# Antibody substitutions against the ferric uptake regulation protein

The target is the ferric uptake regulation protein of Gammaproteobacteria.

Target sequence: MTRNVPRKNLQAVGLKVTQPRLSIFRVLAQSSERHLSADDIHLKLAADDNEIPLATIYRVLTQFEQAGLVTRHNFESGHSVFELDSGDHHDHMICIDTGEVIEFVNEDIERLQEEVVRSAGYELIDHSLVLYVRKRH

Starting antibody Fv, numbered sequentially along each chain: VH: EVQLQQSGAELVKPGASVKLSCTASGFRIVTYQIHWVKQRPEQGLEWIGRISPILGETRYDPKFQGKATITADTSSNSAYLQVSSLTSEDTAVYYCARPHRLRRALEYWGQGTSVTVSS VL: DIQMTQTTSSLSASLGDRVTISCRASQDISKKLNWYQQKPDGTVKLLIYYASSLASGVPSRFSGSGSGTDYSLTISNLEQEDVATYFCQQNKSELLTFGGGTKLEIK

Here is the predicted structure of the unmutated complex.
């Protein structure tokens, strides 16, 4: 990732460039984990001697969500994770035993969702599907 | 209204490079992919590659790796295609396109930019 | 690399005809097949996505079908505005590929 991408992306959505926003954006962009909680981001920033209060991290993530830069997922009650919106649509499976997040797209599911919405007289704009799963033998 | 406006026709010499632009209106490119497609005279469509501007990540068809470079500038809401070491094989119309968010098909297309490589 | 073949490169038909354009993939693409129309002026439009679903604003005289490796686009009640070149395209792979195109003309 080039140095200018985070600054330009903040500017593109009308957010002032601040050090907390840059730092949080970089963690989301550079992490090998695609889905991060505010606590995950806090720990990663603290590990780089860049401690930002958790309340500030949550506030920045909410601003990013409102600006369309991130998507919030509430996979479990009271536990939110965030990812950058790269324009690739995908759905999620959550393994209930391990907490592993598995991204997937099934085009038959996508088609049926559109058909259901169209039959009701509407146009589908967006959706979110989460499947809670357990490993089979 | 969603539109992709491409830069004007180019006449260029062999061995040079050309940089084509694609400017979006009606949406912000930062959270969409922008694809580039080549069409040689009297030929079919060839996918060159795409960019995800939020991360600056690109993917190319192997035949264009090292030949084409796709970039984006989210502050100007524009994507770019650079084609290097031009030969007569690069004479073509070049399109930018944006997929539908859910359908993954290329729903919106620019008008195309004609590039002619001539000595 | 998934190769897409449109065996018929050119096709002539009369107004009101029913026309079918074929497309074959080199491997199963699980209906991840789109159809595009390119008008003579170069304008490109999406017609069909996911093998059979009509894109917004596309007339119902267009339809798509197929599965596995074999797909087709059907135009019922052919109109003058349907003069164009038609391309299939797979998005099963992240490396998108197009068919060679089928040019449709009115007699």
């Amino acid at each position: 990732m080039t140095r200018n991408v985070p600054r330009k992306n903040l500017q593109a959505v009308g957010l002032k460039v601040t050090q907390p926003r840059l730092s949080i954006f970089r963690v989301l962009a550079q992490s090998s984990e695609r889905h991060l909680s505010a606590d995950d981001i806090h720990l990663k920033l603290a590990a780089d001697d860049n401690e930002i209060p958790l309340a500030t991290i949550y506030r920045v993530l909410t601003q990013f969500e409102q600006a369309g830069l991130v998507t919030r997922h509430n996979f479990e009650s009271g536990h939110s994770v965030f990812e950058l919106d790269s324009g690739d649509h995908h759905d999620h499976m959550i393994c209930i035993d391990t907490g592993e997040v598995i991204e997937f797209v099934n085009e038959d599911i996508e088609r049926l969702q559109e058909e259901v919405v169209r039959s009701a007289g509407y146009e589908l704009i967006d959706h979110s599907l989460v499947l809670y799963v357990r490993k089979r033998h | 209204e969603v539109q992709l406006q491409q830069s004007g026709a180019e006449l260029v010499k062999p061995g040079a490079s050309v940089k084509l632009s694609c400017t979006a209106s009606g949406f912000r490119i930062v959270t969409y992919q922008i694809h580039w497609v080549k069409q040689r005279p009297e030929q079919g469509l060839e996918w060159i590659g795409r960019i995800s501007p939020i991360l600056g990540e690109t993917r190319y068809d192997p035949k264009f790796q090292g030949k084409a470079t796709i970039t984006a500038d989210t502050s100007s809401n524009s994507a770019y295609l650079q084609v290097s070491s031009l030969t007569s094989e690069d004479t073509a119309v070049y399109y930018c396109a944006r997929p539908h968010r859910l359908r993954r098909a290329l729903e919106y297309w620019g008008q195309g930019t004609s590039v002619t490589v001539s000595s | 690399d998934i190769q897409m073949t449109q065996t018929t490169s050119s096709l002539s038909a009369s107004l009101g005809d029913r026309v079918t354009i074929s497309c074959r993939a080199s491997q199963d693409i699980s209906k991840k097949l789109n159809w595009y129309q390119q008008k003579p002026d170069g304008t490109v439009k999406l017609l069909i996505y996911y093998a059979s679903s009509l894109a917004s604003g596309v007339p119902s005289r267009f339809s798509g079908s197929g599965s596995g490796t074999d797909y087709s686009l059907t135009i019922s009640n052919l109109e003058q505005e349907d003069v164009a070149t038609y391309f299939c395209q797979q998005n099963k792979s992240e490396l998108l590929t197009f068919g060679g195109g089928t040019k449709l003309e009115i007699k």

All structures and outcomes here are computed predictions, plausible but untested by experiment.

## 1. Heavy 33

Q: What does Q to D at position 33 in heavy CDR1 do?

A: The mutant underperforms badly in silico and is dropped. Heavy Q33 hydrogen-bonds to target D88, whereas the mutant cannot be placed reliably. Repulsion between the aspartates is a likely cause.

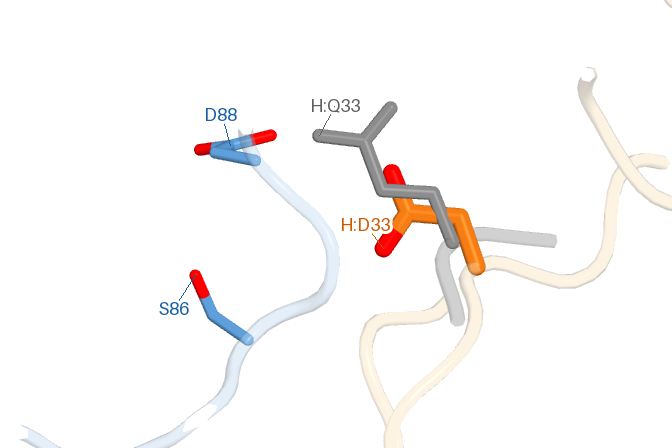
Heavy Q to D at position 33 near target S86 and D88, with the old side chain gray, the new one orange and target residues blue. Throughout, dashed lines are the polar contacts of just the one model drawn; the text counts only contacts that most of the models share.

## 2. Heavy 101, light 53

Q: How do heavy R to K at position 101 and light S to K at position 53 fare together?

A: The modelled interface deteriorates sharply, so neither stays. In CDR3, heavy K101 preserves the salt bridge to target D85. In CDR2, light S53 grazes target R111, while its replacement approaches target R118, possibly causing repulsion. Light Y50 also loses packing against target E107 and D108. Either substitution could be responsible.

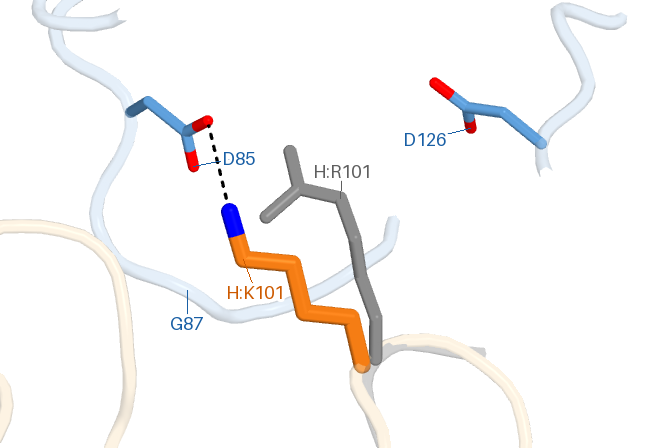
Heavy R to K at position 101, with target D85, G87 and D126.

## 3. Heavy 52, light 50

Q: What about heavy S to W at position 52 with light Y to K at position 50, both in CDR2 loops?

A: A much weaker binder is expected, and both are discarded. Originally, heavy S52 skims target S86 and light Y50 lies against target E107, D108 and R111. The mutant has no dependable pose, so crowding and lost aromatic packing are only possibilities.

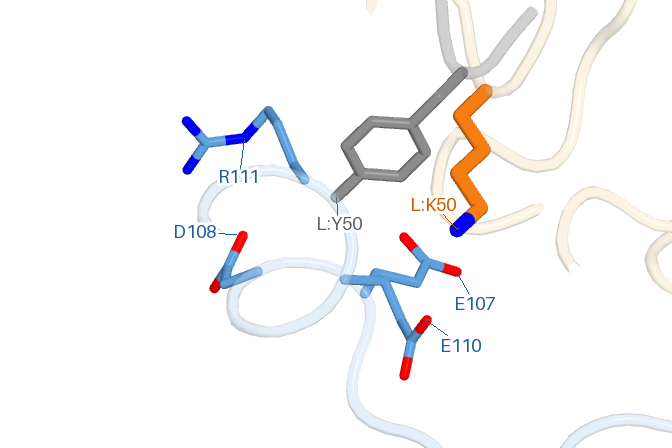
Light Y to K at position 50, with target E107, D108, E110 and R111.

## 4. Heavy 28 and 54

Q: What follows from heavy R to P at position 28 plus heavy I to S at position 54?

A: This pair greatly underperforms in silico and is rejected. In the baseline, heavy R28 in CDR1 touches target V13, and heavy I54 in CDR2 nestles against target F25, L69 and L84. No trustworthy pose emerges to show which loss matters.

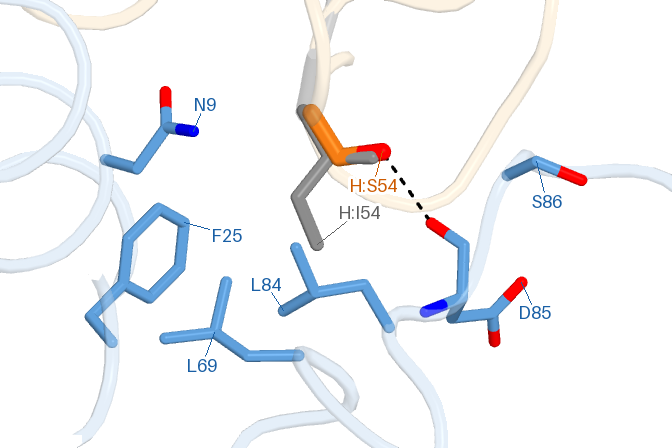
Heavy I to S at position 54, with target F25, L69 and L84.

## 5. Heavy 33

Q: How does heavy Q to H at position 33 compare with the baseline?

A: It outperforms in silico and becomes the baseline. The hydrogen bond to target D88 gives way to one with the backbone of target S86. Histidine may suit this acidic loop by offering hydrogen bonds without aspartate's negative charge.

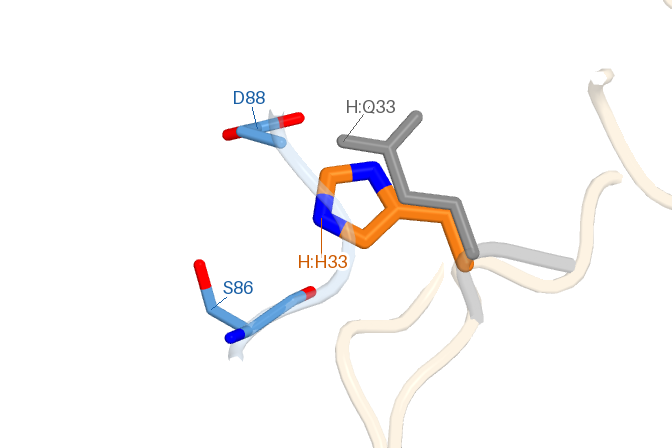
Heavy Q to H at position 33, with target S86 and D88.

## 6. Light 32

Q: What does K to Y at position 32 in light CDR1 do?

A: The modelled interface improves, and tyrosine is carried forward. It still rests against target E107 but gives up lysine's salt bridge. Heavy R103 now pairs with E107, and heavy R101 with target D126, which may more than compensate.

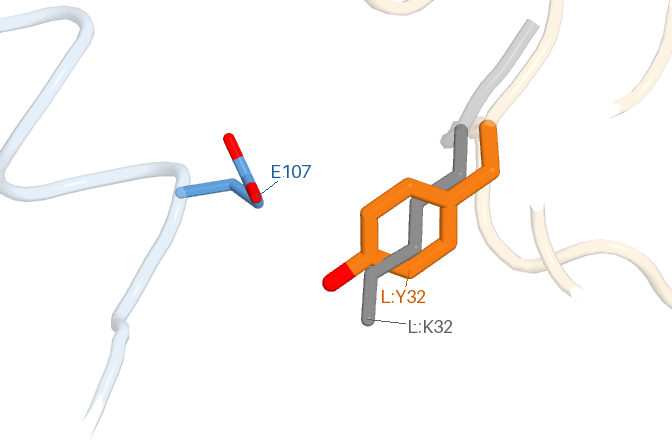
Light K to Y at position 32, with target E107.

## 7. Heavy 54

Q: What happens with heavy I to S at position 54 alone?

A: The mutant is expected to be a far weaker binder and is set aside. Serine keeps the backbone hydrogen bond to target N9 but loses target F25 and L84. New hydrogen bonds nearby apparently cannot replace that hydrophobic contact.

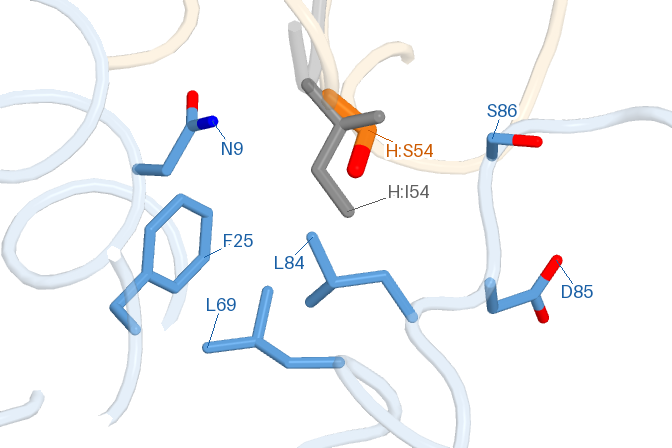
Heavy I to S at position 54, with target N9, F25, L84 and S86.

## 8. Light 50 and 54

Q: In light CDR2, what comes of Y to W at position 50 with L to V at position 54?

A: The mutant roughly ties in silico, so the baseline stands. Light 50 shifts from target E107 to E110, R111 and E114, while light 54 makes no lasting contact either way. Heavy R103 loses its salt bridge to target E107, perhaps offsetting the gains.

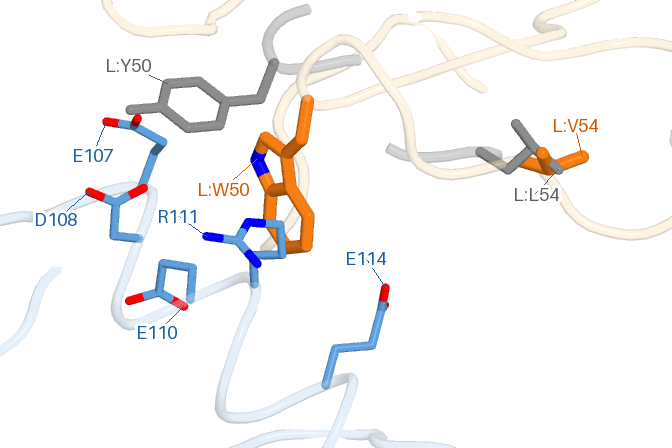
Light Y to W at position 50 and L to V at position 54, with target E107, E110, R111 and E114.

## 9. Light 32 and 50

Q: What if light Y to T at position 32 accompanies light Y to W at position 50?

A: A stronger binder is expected, and both enter the baseline. Light T32 maintains contact with target E107. Light W50 hydrogen-bonds to E107, where tyrosine only rested, and spreads along the target helix over E110, R111 and E114. The smaller threonine may accommodate the larger ring, but neither substitution is isolated.

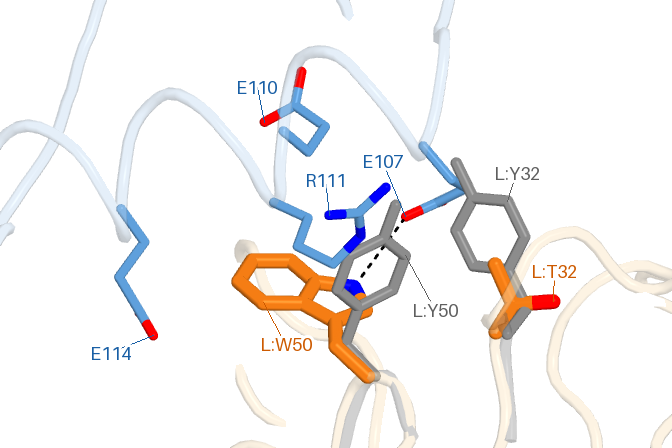
Light Y to T at position 32 and Y to W at position 50, with target E107, E110, R111 and E114 and the old binder superimposed on the new pose.

## 10. Heavy 104

Q: How does R to K at position 104 in heavy CDR3 fare?

A: The modelled interface holds level, and arginine stays. Both residues form a salt bridge with target E107, suggesting that either positive group serves.

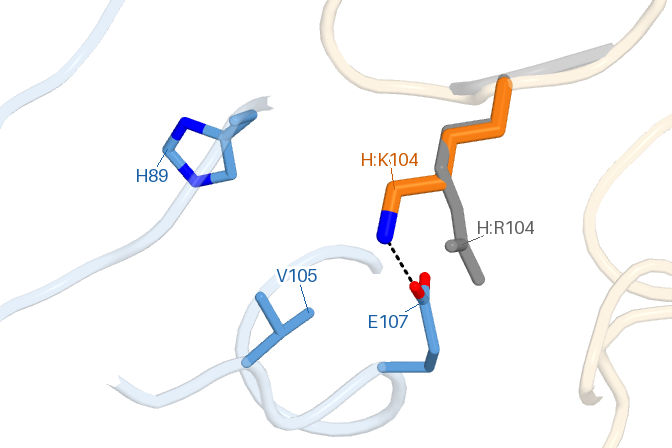
Heavy R to K at position 104, with target H89, V105 and E107.

## 11. Heavy 54

Q: What does heavy I to E at position 54 do?

A: It underperforms by a wide margin in silico, so isoleucine remains. Glutamate still reaches target F25 and L84 and hydrogen-bonds to the S86 backbone, but loses L69 and D85. Burying a charge in this hydrophobic patch is probably costly.

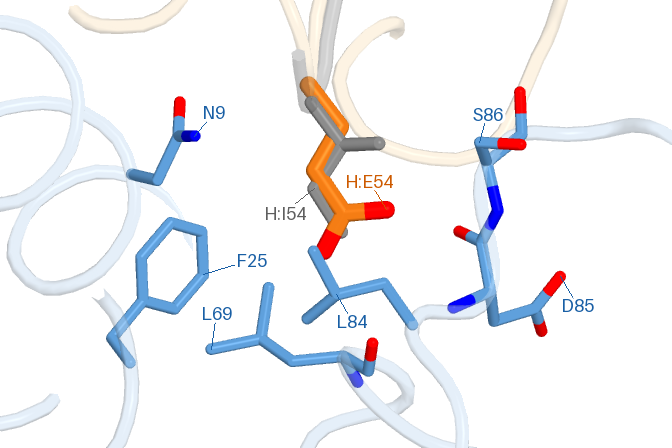
Heavy I to E at position 54, with target F25, L69, L84, D85 and S86.

## 12. Light 54

Q: What about light L to V at position 54 by itself?

A: Predicted binding is about the same, and leucine is retained. Leucine has no consistent target contact and valine merely brushes target R118, so little seems at stake.

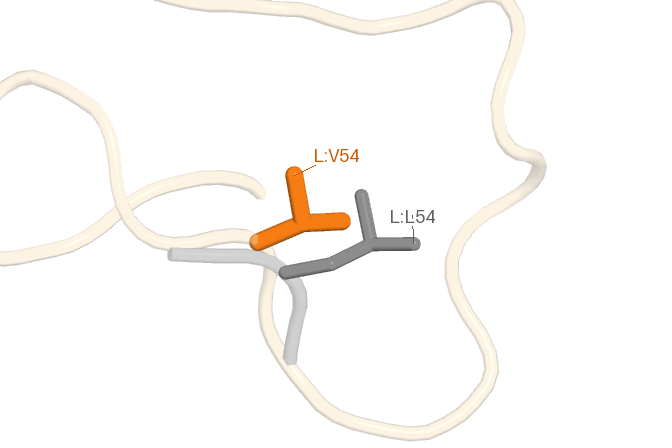
Light L to V at position 54, with no target residue close enough to draw.

## 13. Heavy 52 and 102

Q: How do heavy S to E at position 52 and heavy L to P at position 102 combine?

A: The modelled interface deteriorates, and neither is kept. Heavy E52 touches target S86 but loses serine's hydrogen bond to its backbone, and sits near the like-charged target D88. In CDR3, heavy P102 retains contact with target H89. Repulsion or a stiffened loop could be the cause.

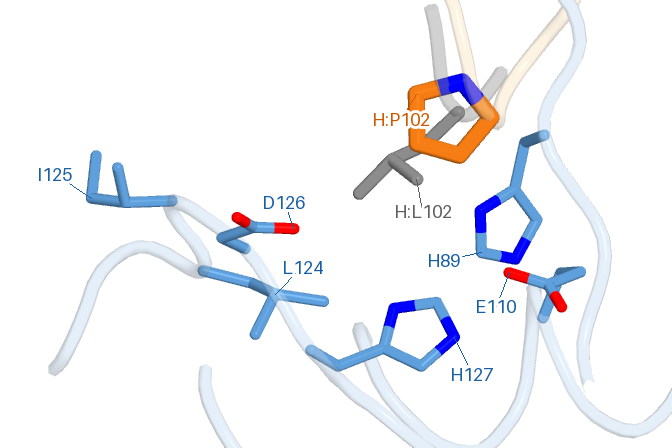
Heavy L to P at position 102, with target H89, L124 and D126.

## 14. Heavy 30

Q: What follows from V to T at position 30 in heavy CDR1?

A: The mutant is expected to be a weaker binder, so valine stays. Valine fits against target N9 and L69, whereas threonine makes only glancing contacts, and heavy R28 loses its packing against target V13. Given their similar shapes, threonine's polarity is the likely problem.

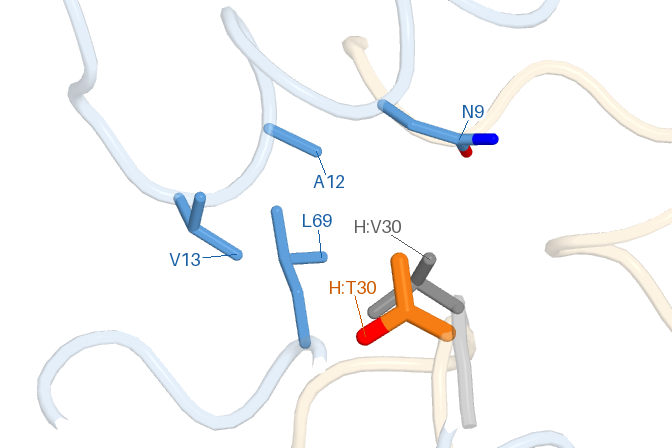
Heavy V to T at position 30, with target N9, A12, V13 and L69.

## 15. Light 93

Q: What does S to N at position 93 in light CDR3 do?

A: It performs much like the baseline in silico and is not adopted. Neither residue steadily engages the target, which probably explains the tie.

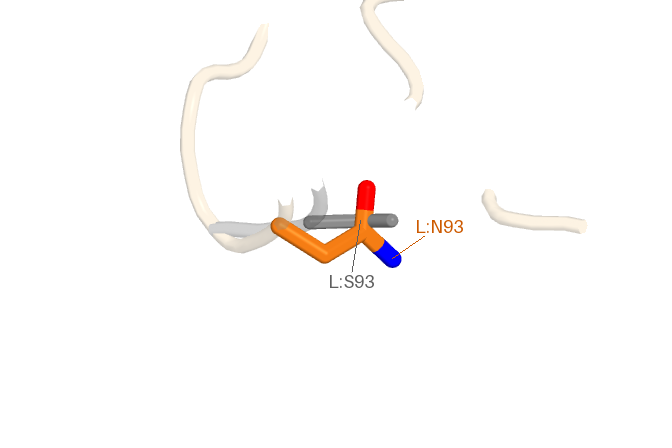
Light S to N at position 93, with no target residue near enough to show.

## 16. Heavy 32

Q: How does Y to L at position 32 in heavy CDR1 fare?

A: Expected binding hardly changes, and tyrosine remains. Both residues only graze target G87. Heavy T31 regains a backbone hydrogen bond to G87, and heavy R101 switches its salt bridge from target D85 to D126, apparently an even trade.

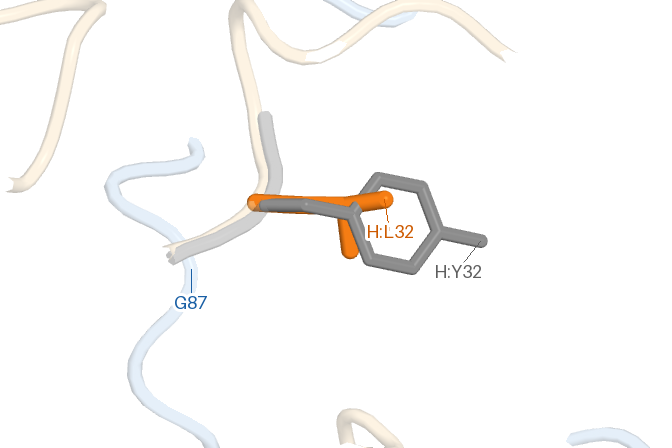
Heavy Y to L at position 32, with target G87.

## 17. Heavy 102

Q: What comes of heavy L to V at position 102?

A: The modelled interface is about as good, leaving the baseline in place. Valine keeps the contact with target H89 and adds E110, suggesting that a shorter hydrophobic side chain suffices.

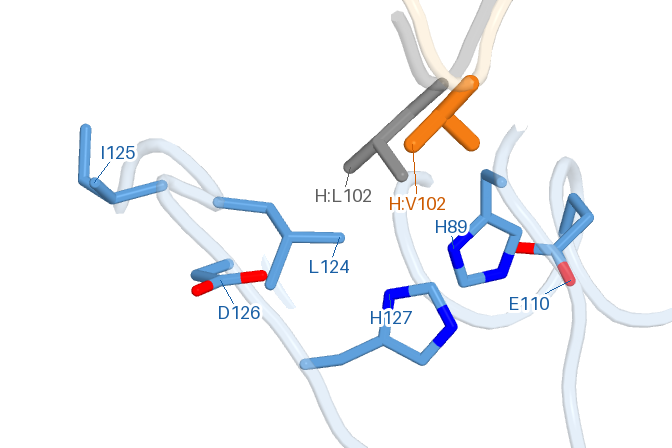
Heavy L to V at position 102, with target H89 and E110.

## What the predictions favor

Mutant 9 is the overall best and far outperforms the start in silico. It carries heavy Q to H at position 33, light K to T at position 32 and light Y to W at position 50.

Final sequence: VH: EVQLQQSGAELVKPGASVKLSCTASGFRIVTYHIHWVKQRPEQGLEWIGRISPILGETRYDPKFQGKATITADTSSNSAYLQVSSLTSEDTAVYYCARPHRLRRALEYWGQGTSVTVSS VL: DIQMTQTTSSLSASLGDRVTISCRASQDISKTLNWYQQKPDGTVKLLIYWASSLASGVPSRFSGSGSGTDYSLTISNLEQEDVATYFCQQNKSELLTFGGGTKLEIK

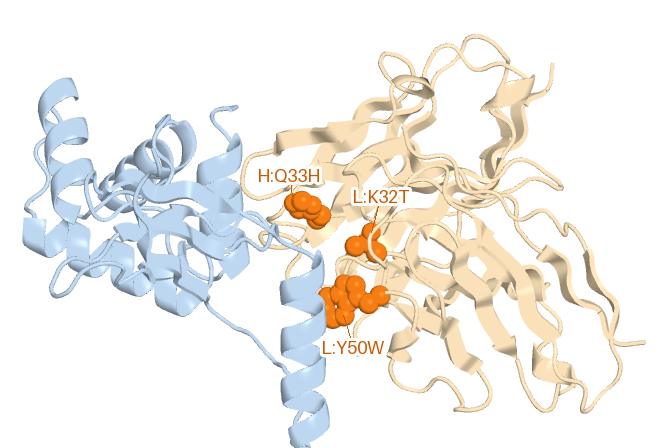
The final complex, with the target pale blue, the binder pale orange and side chains that differ from the start as orange spheres.

The predictions favor hydrophobic side chains at heavy 54 and 30: isoleucine against target F25, L69 and L84, and valine against target N9 and L69. Beside the target's S86–D88 loop, they favor hydrogen-bonding residues, with histidine at heavy 33 and serine retained at heavy 52.

Along the target's E107–E114 helix, the preferred combination is light W50 with light T32. Positive side chains at heavy 101, 103 and 104 meet target D85, E114 and E107 respectively. Lysine is tolerated at heavy 104, as is valine at heavy 102.

The predictions disfavor polar replacements at heavy 30 and 54 and an acid at heavy 33. Bulky or acidic residues at heavy 52 and lysine at light 50 or 53 also look risky, though those appear only alongside other substitutions.